Interviewer: How does a nanobody grip a site that mixes exposed loop backbone, small hydrophobic side chains and charges of both signs? That is the problem posed by this bacterial transcriptional regulator of the HxlR family.

The target sequence is: MAAKHQDEIRKPTAEITAGCAMGGLLEMLTRPWTLHILWLLSHNGAMRFGALRRAAEGISARILTLRLRTLEEKGFVSRTVKPTNPPEVTYAPTKRMAEMDGFMAQLHALSDKWKREDIGKYLHAADPIPATQPHSEEHDAAA

The starting nanobody is: DVQLQASGGGSVQAGGSLRLSCVASQNIDSFDSMGWYRQVPGSQRERVALIWEDNPLYAGSVEGRFTISRDNAKNSIYLQMNNLKPEDSAVYYCRAQDDDEYWGQGTQVTVSS

Predicted structure:
Amino acid sequence: MAAKHQDEIRKPTAEITAGCAMGGLLEMLTRPWTLHILWLLSHNGAMRFGALRRAAEGISARILTLRLRTLEEKGFVSRTVKPTNPPEVTYAPTKRMAEMDGFMAQLHALSDKWKREDIGKYLHAADPIPATQPHSEEHDAAA
Amino acid sequence: DVQLQASGGGSVQAGGSLRLSCVASQNIDSFDSMGWYRQVPGSQRERVALIWEDNPLYAGSVEGRFTISRDNAKNSIYLQMNNLKPEDSAVYYCRAQDDDEYWGQGTQVTVSS
């Protein structure tokens, strides 16, 4: 496998290669918790593992570790070990993650639009909404 | 307990500049990250700029115009805001985070056309 394909588009092409570039991105983004973790780091900056796990309420330590490893491998998150006792690991957004700001802003705008339309509900019926709602307590305050 | 004091807001004409300051009551090296957020009435608070160690991160709408920096000796972070636009008008809040999060009181920025 060519190592430079992690830069990361196997081909710089359109719809017929969606399975190569876009498919890989979608596969990553749709794994449970991935977008939530990206949102937390984008909104808060560098976070130690414990704080990140608490903010991603309901995630197991194992799943958080797996998601962060993938995000680091894909260049969205950087990992730093602080020389404390015991050592403390922090995760921070990268420039690549910041390039997602436009995407996240458009999604946020749609969420606000739909909230206004649904009055009292963010999604109509709100029925089979997955486990942890995208509603994140503190970063919902536009903090 | 951690205290954050934000200051430096004010009124300017479009194209003008302002510098915000946030002083922490403790050594800022103890925080994982600090940053500036802003809010207009009726909207959610939005991230403007973050800094951890010497790594800044900016919202796309302010990149190239705003600069965040930190001064550990003064336990402070700053936001230099250049080429201000009316849409930059908001209350600006300083934030710091370790295991908990801490917010300063807001400072109003008003940019008139």

Designer: All the structures and binding effects here are computed predictions, not laboratory measurements. Numbering runs sequentially along each chain, without an antibody scheme.

In the starting model, the binder's S33, L50, W52, R95 and Q97 gather around target residues N44 to M47, where a helix runs into a loop. The binder's D32 and D99 meet basic side chains nearby, while its framework residues Y37, Q44 and R47 reach the target's helices. Each mutant is compared with the parent sequence, meaning the best design so far.

Interviewer: Weaker or stronger: the binder with D98N, in CDR3?

Designer: Weaker, by prediction. The aspartate only grazes target R48 and A51, and the asparagine grazes R48 alone. Removing a negative charge near an arginine may cost some attraction, but such light contacts do not settle the cause. The parent sequence stays.

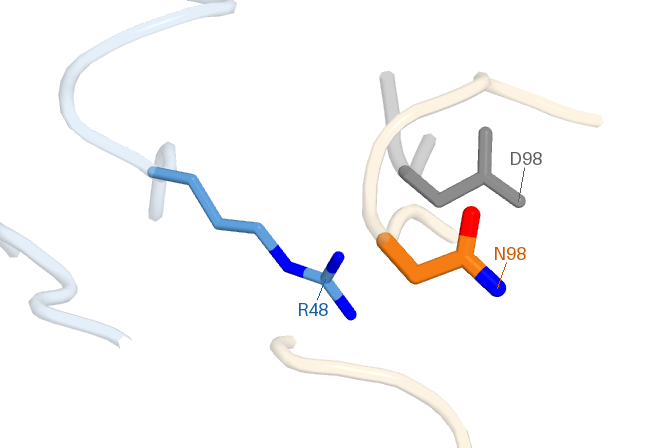
D98N beside target R48, with the old side chain in gray, the new one in orange and the target in blue. These views use one predicted model apiece and draw its polar contacts as dashes; the text goes by what most predictions agree on, which may be fewer bonds.

Interviewer: Does W52N+L57S+Q97F favour binding or disfavour it?

Designer: It strongly disfavours it in the model, and no reliable pose emerges. In the parent's CDR2, W52 lies against target G45, A46, A92 and P93, and L57 against P93 and A98. In CDR3, Q97 rests on target M47. Small polar residues in CDR2 plausibly strip away that hydrophobic cover, though the new phenylalanine could also contribute.

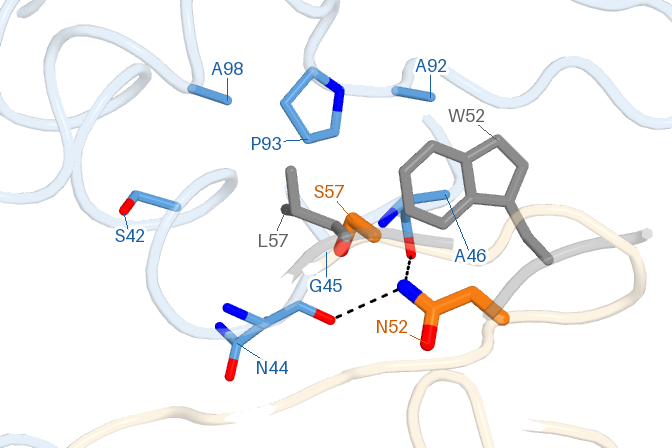
W52N and L57S, with target G45, A46, A92, P93 and A98.

Interviewer: Is L50R bad news for binding?

Designer: Yes, very bad news, the prediction says. L50 in CDR2 sits against target N44 and G45, and with arginine there the binder cannot be placed with confidence. A long, charged side chain probably fits poorly so close to the target's backbone.

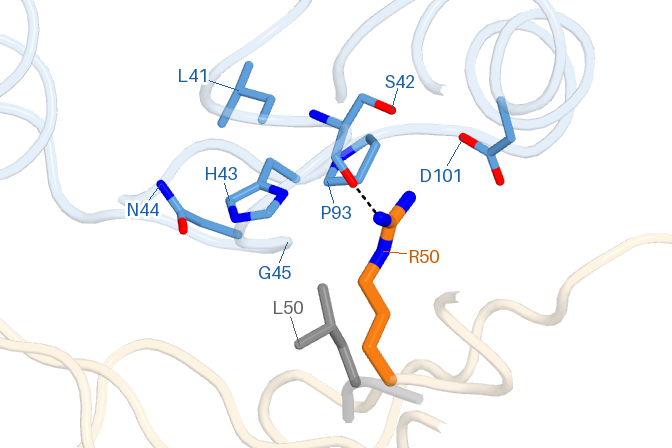
L50R, with target S42, H43, N44, G45 and D101.

Interviewer: What would you expect from W52F+L57S+Q97L?

Designer: Expect much weaker binding, with no dependable pose. Phenylalanine keeps an aromatic ring at binder position 52 but offers less surface to the target's loop and P93, and serine gives up the leucine that meets P93 and A98. Lost CDR2 packing is a reasonable guess, but the residue facing target M47 changes too, so no single swap can be blamed.

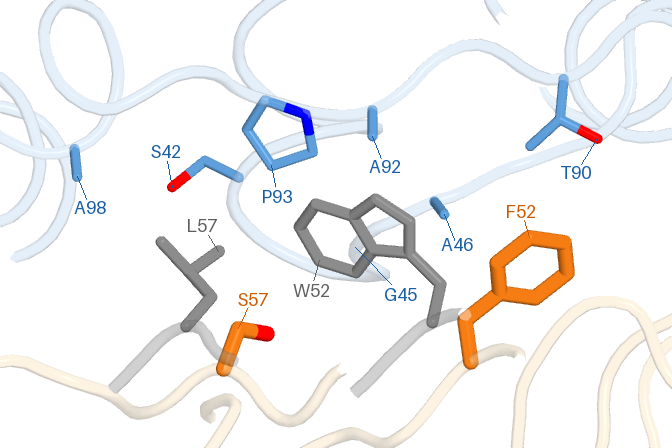
W52F and L57S, with target G45, A46, A92, P93 and A98.

Interviewer: Weaker or stronger with D99S?

Designer: Weaker, as modelled. D99 in CDR3 forms salt bridges with target R48 and R54, whereas serine merely brushes R54. The binder's R95 also stops packing against target N44. The aspartate does sit near a like charge, target E88, but its attraction to the arginines seems to outweigh that.

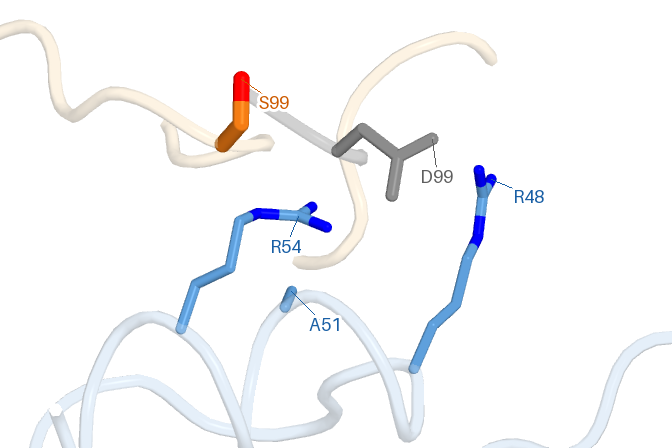
D99S, with target R48, A51 and R54.

Interviewer: Does D32R+L50R+Y58F favour binding or disfavour it?

Designer: It disfavours it heavily, and the predicted complex becomes uncertain. D32 in CDR1 pairs with target R48 and K82 and hydrogen bonds to the R48 backbone, so arginine would put positive charge among positive charges. Y58 in CDR2 only skims target D101. Since L50R is very damaging alone, the cost of the other swaps is unknown.

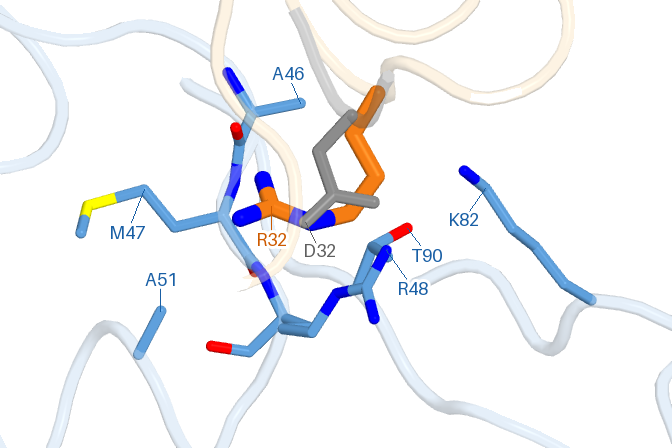
D32R, laid onto the parent's pose, with target A46, R48, K82 and T90.

Interviewer: Is D32T+S33V+L50Q bad news for the binder?

Designer: Yes, predicted binding is far worse, with no trustworthy pose. Threonine lacks the charge that D32 offers target R48 and K82. Valine lacks the hydroxyl of S33, a CDR1 residue that hydrogen bonds to the backbone of target N44 and A46. Glutamine puts a polar group where L50 packs. Any of these could matter.

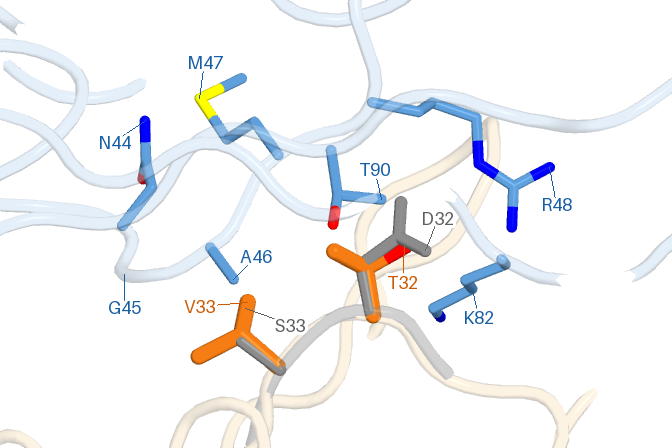
D32T and S33V, laid onto the parent's pose, with target N44, A46, R48 and K82.

Interviewer: What would you expect if S33A+D98E+D99W were applied?

Designer: Expect roughly unchanged binding. The binder's A33 still nestles against target G45 and A46 but loses the hydrogen bonds, and E98 remains peripheral. W99 trades salt bridges for packing against target R48 and R54, and its backbone hydrogen bonds to R54. Meanwhile the binder's D100 picks up a salt bridge to R54. Gains and losses may cancel, and the parent sequence is retained.

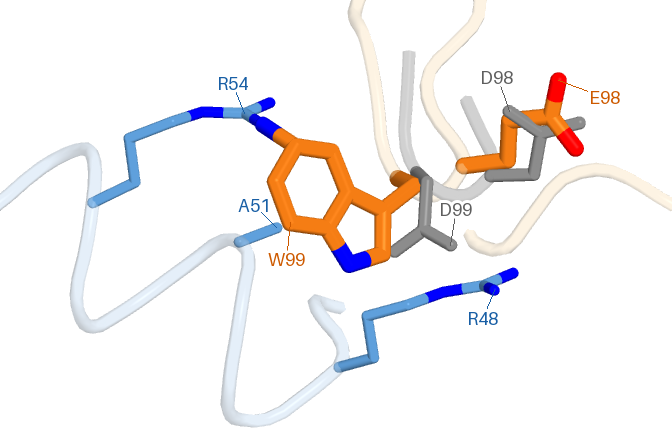
D99W and D98E, with target R48, A51 and R54.

Interviewer: Weaker or stronger: the binder with S33F?

Designer: Far weaker in the prediction, which finds no convincing pose. Serine tucks against target N44, G45 and A46, close enough to bond with the backbone. A phenyl ring probably has no room there.

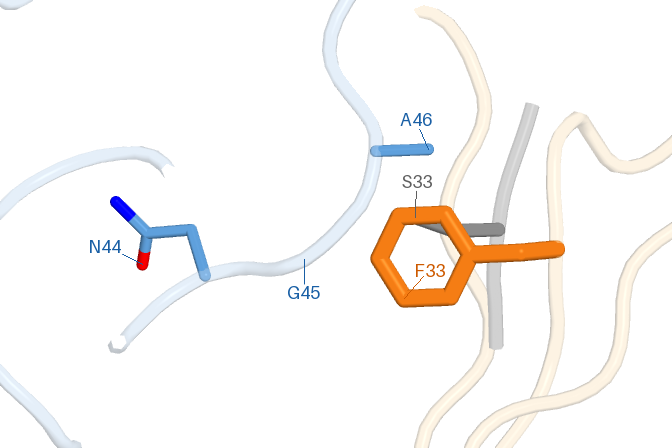
S33F, with target N44, G45 and A46.

Interviewer: Does Y58E favour binding or disfavour it?

Designer: It disfavours it, by computation. The tyrosine's light touch on target D101 disappears, and glutamate finds no lasting partner. The pose shifts, and the binder's Q44 gains a hydrogen bond to target D112 without making up the loss. Repulsion from D101 is one possible cause.

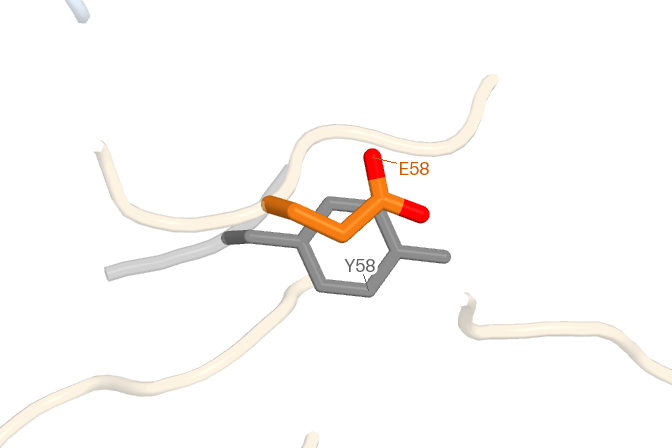
Y58E, with no target residue close enough to be drawn.

Interviewer: Is F31P+D32G+Y58R bad news for binding?

Designer: Yes, very bad in the model, which cannot settle on a complex. Glycine removes the side chain that pairs with target R48 and K82. F31 and Y58 have only glancing contacts, with target K82 and D101 respectively, but proline next to glycine could also reshape CDR1. These effects cannot be separated.

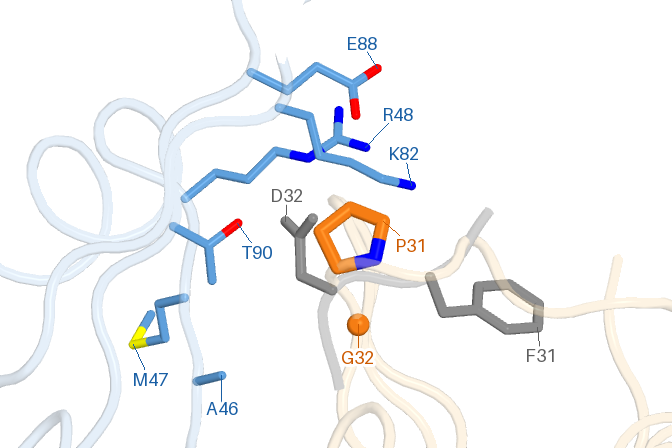
D32G and F31P, with target A46, R48, K82 and T90.

Interviewer: What would you expect from S33T?

Designer: Expect stronger binding, probably. Threonine keeps the hydrogen bond to the backbone of target A46. Serine's bond to N44 and its packing on G45 and A46 drop away, as does the packing of binder R95 against N44, so the contacts do not explain the gain. Perhaps the branched side chain steadies the binder's own backbone. S33T joins the parent sequence.

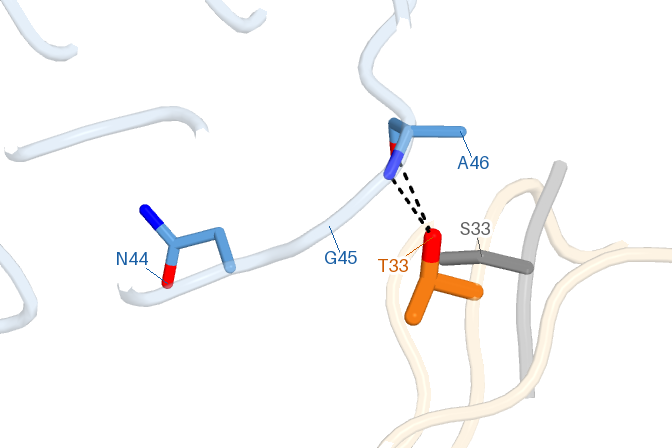
S33T, with target N44, G45 and A46.

Interviewer: Weaker or stronger: that parent with M34V+Q97L+D98N?

Designer: Stronger, as predicted. Where glutamine rests on target M47, L97 covers both M47 and N44. The binder's R95 regains its packing on N44 and adds a hydrogen bond to that residue's backbone. Binder position 34, in CDR1, has no steady target contact before or after, and position 98 still just grazes target R48 and A51.

Better hydrophobic packing by leucine is a tempting explanation, but no mutant isolates it. D98N is unfavourable alone in the starting design, so it may be a passenger or act differently here. All three swaps are carried forward.

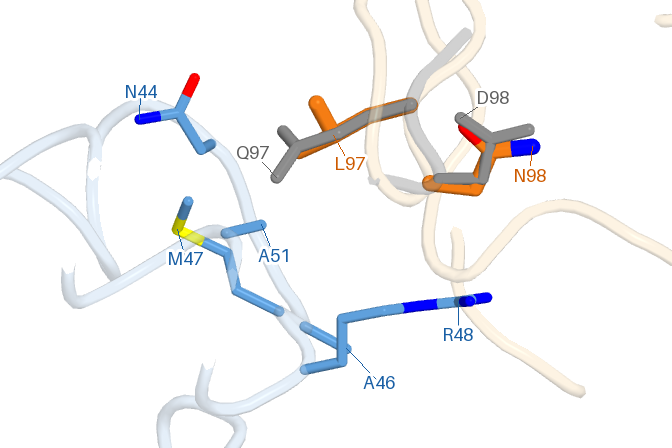
Q97L and D98N, with target N44, M47, R48 and A51.

Interviewer: Does T33S+W52N+N98E favour binding or disfavour it?

Designer: It sharply disfavours it, leaving no credible predicted pose. In this parent, T33 touches target G45 and bonds to the A46 backbone, and reverting it undoes an earlier gain. Yet serine supports a pose in the starting design, as E98 does in another mutant. That makes the loss of W52, spread across target G45, A46, A92 and P93, the main suspect. The parent sequence stays.

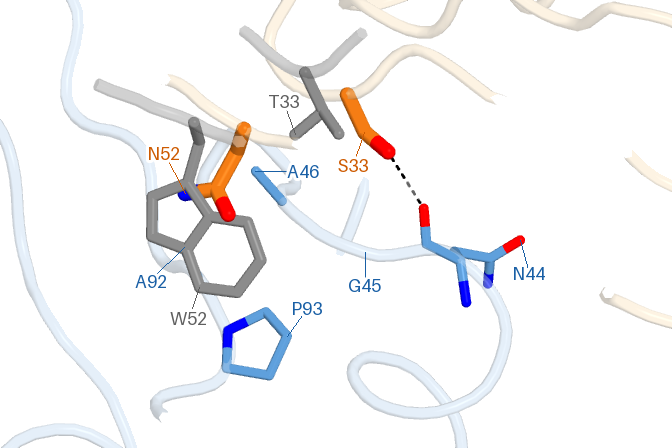
W52N and T33S, with target N44, G45, A46, A92 and P93.

Interviewer: Is D32P bad news for binding?

Designer: Yes, predicted binding is weaker. Proline packs against target A46 and R48 but gives up the salt bridges to R48 and K82 and the hydrogen bond to the R48 backbone. The backbone of binder S30 gains a bond to R48, while that of binder G60 loses its bond to target D101. Packing apparently cannot replace the aspartate's polar contacts, and D32 stays.

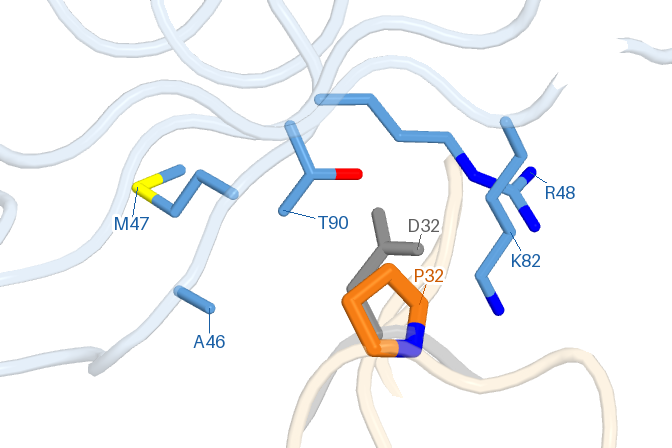
D32P, with target A46, R48, K82 and T90.

Interviewer: Which design comes out best overall?

Designer: The one carrying S33T+M34V+Q97L+D98N. It is predicted to bind far better than the starting nanobody, and its modelled interface is confident.

Its sequence is: DVQLQASGGGSVQAGGSLRLSCVASQNIDSFDTVGWYRQVPGSQRERVALIWEDNPLYAGSVEGRFTISRDNAKNSIYLQMNNLKPEDSAVYYCRALNDDEYWGQGTQVTVSS

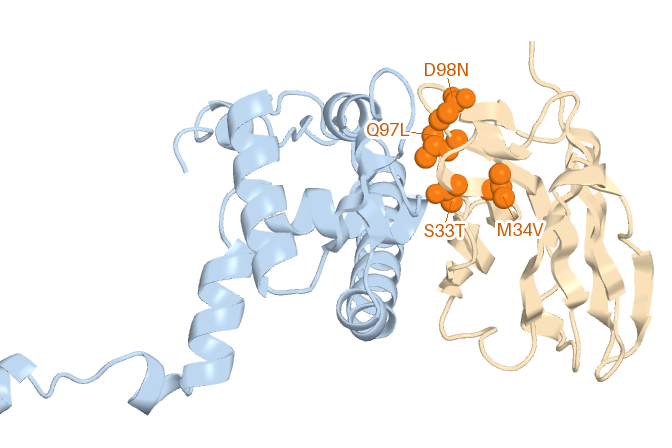
The whole final complex, with the target in pale blue, the binder in pale orange and the side chains that differ from the start as orange spheres.

Interviewer: So what does this target want from a binder?

Designer: The predictions favour a close fit around target N44 to M47. On the binder, that means a small hydroxyl-bearing residue at 33, preferably threonine, with leucine at 50 and R95 hydrogen bonding to target N44. Tryptophan at 52 and leucines at 57 and 97 supply hydrophobic cover, although the evidence for them comes from combined swaps.

They also favour aspartates at binder positions 32 and 99, facing target R48, K82 and R54, with tryptophan at 99 tolerated in one combination. The binder's Y37, Q44, R47 and G60 add polar contacts to the target's helices, but like R95 they are never varied.

What the predictions discourage in the binder is a bulky ring at 33, arginine at 50, glutamate at 58, proline at 32, serine at 99, and combinations that shrink W52 or remove the charge of D32.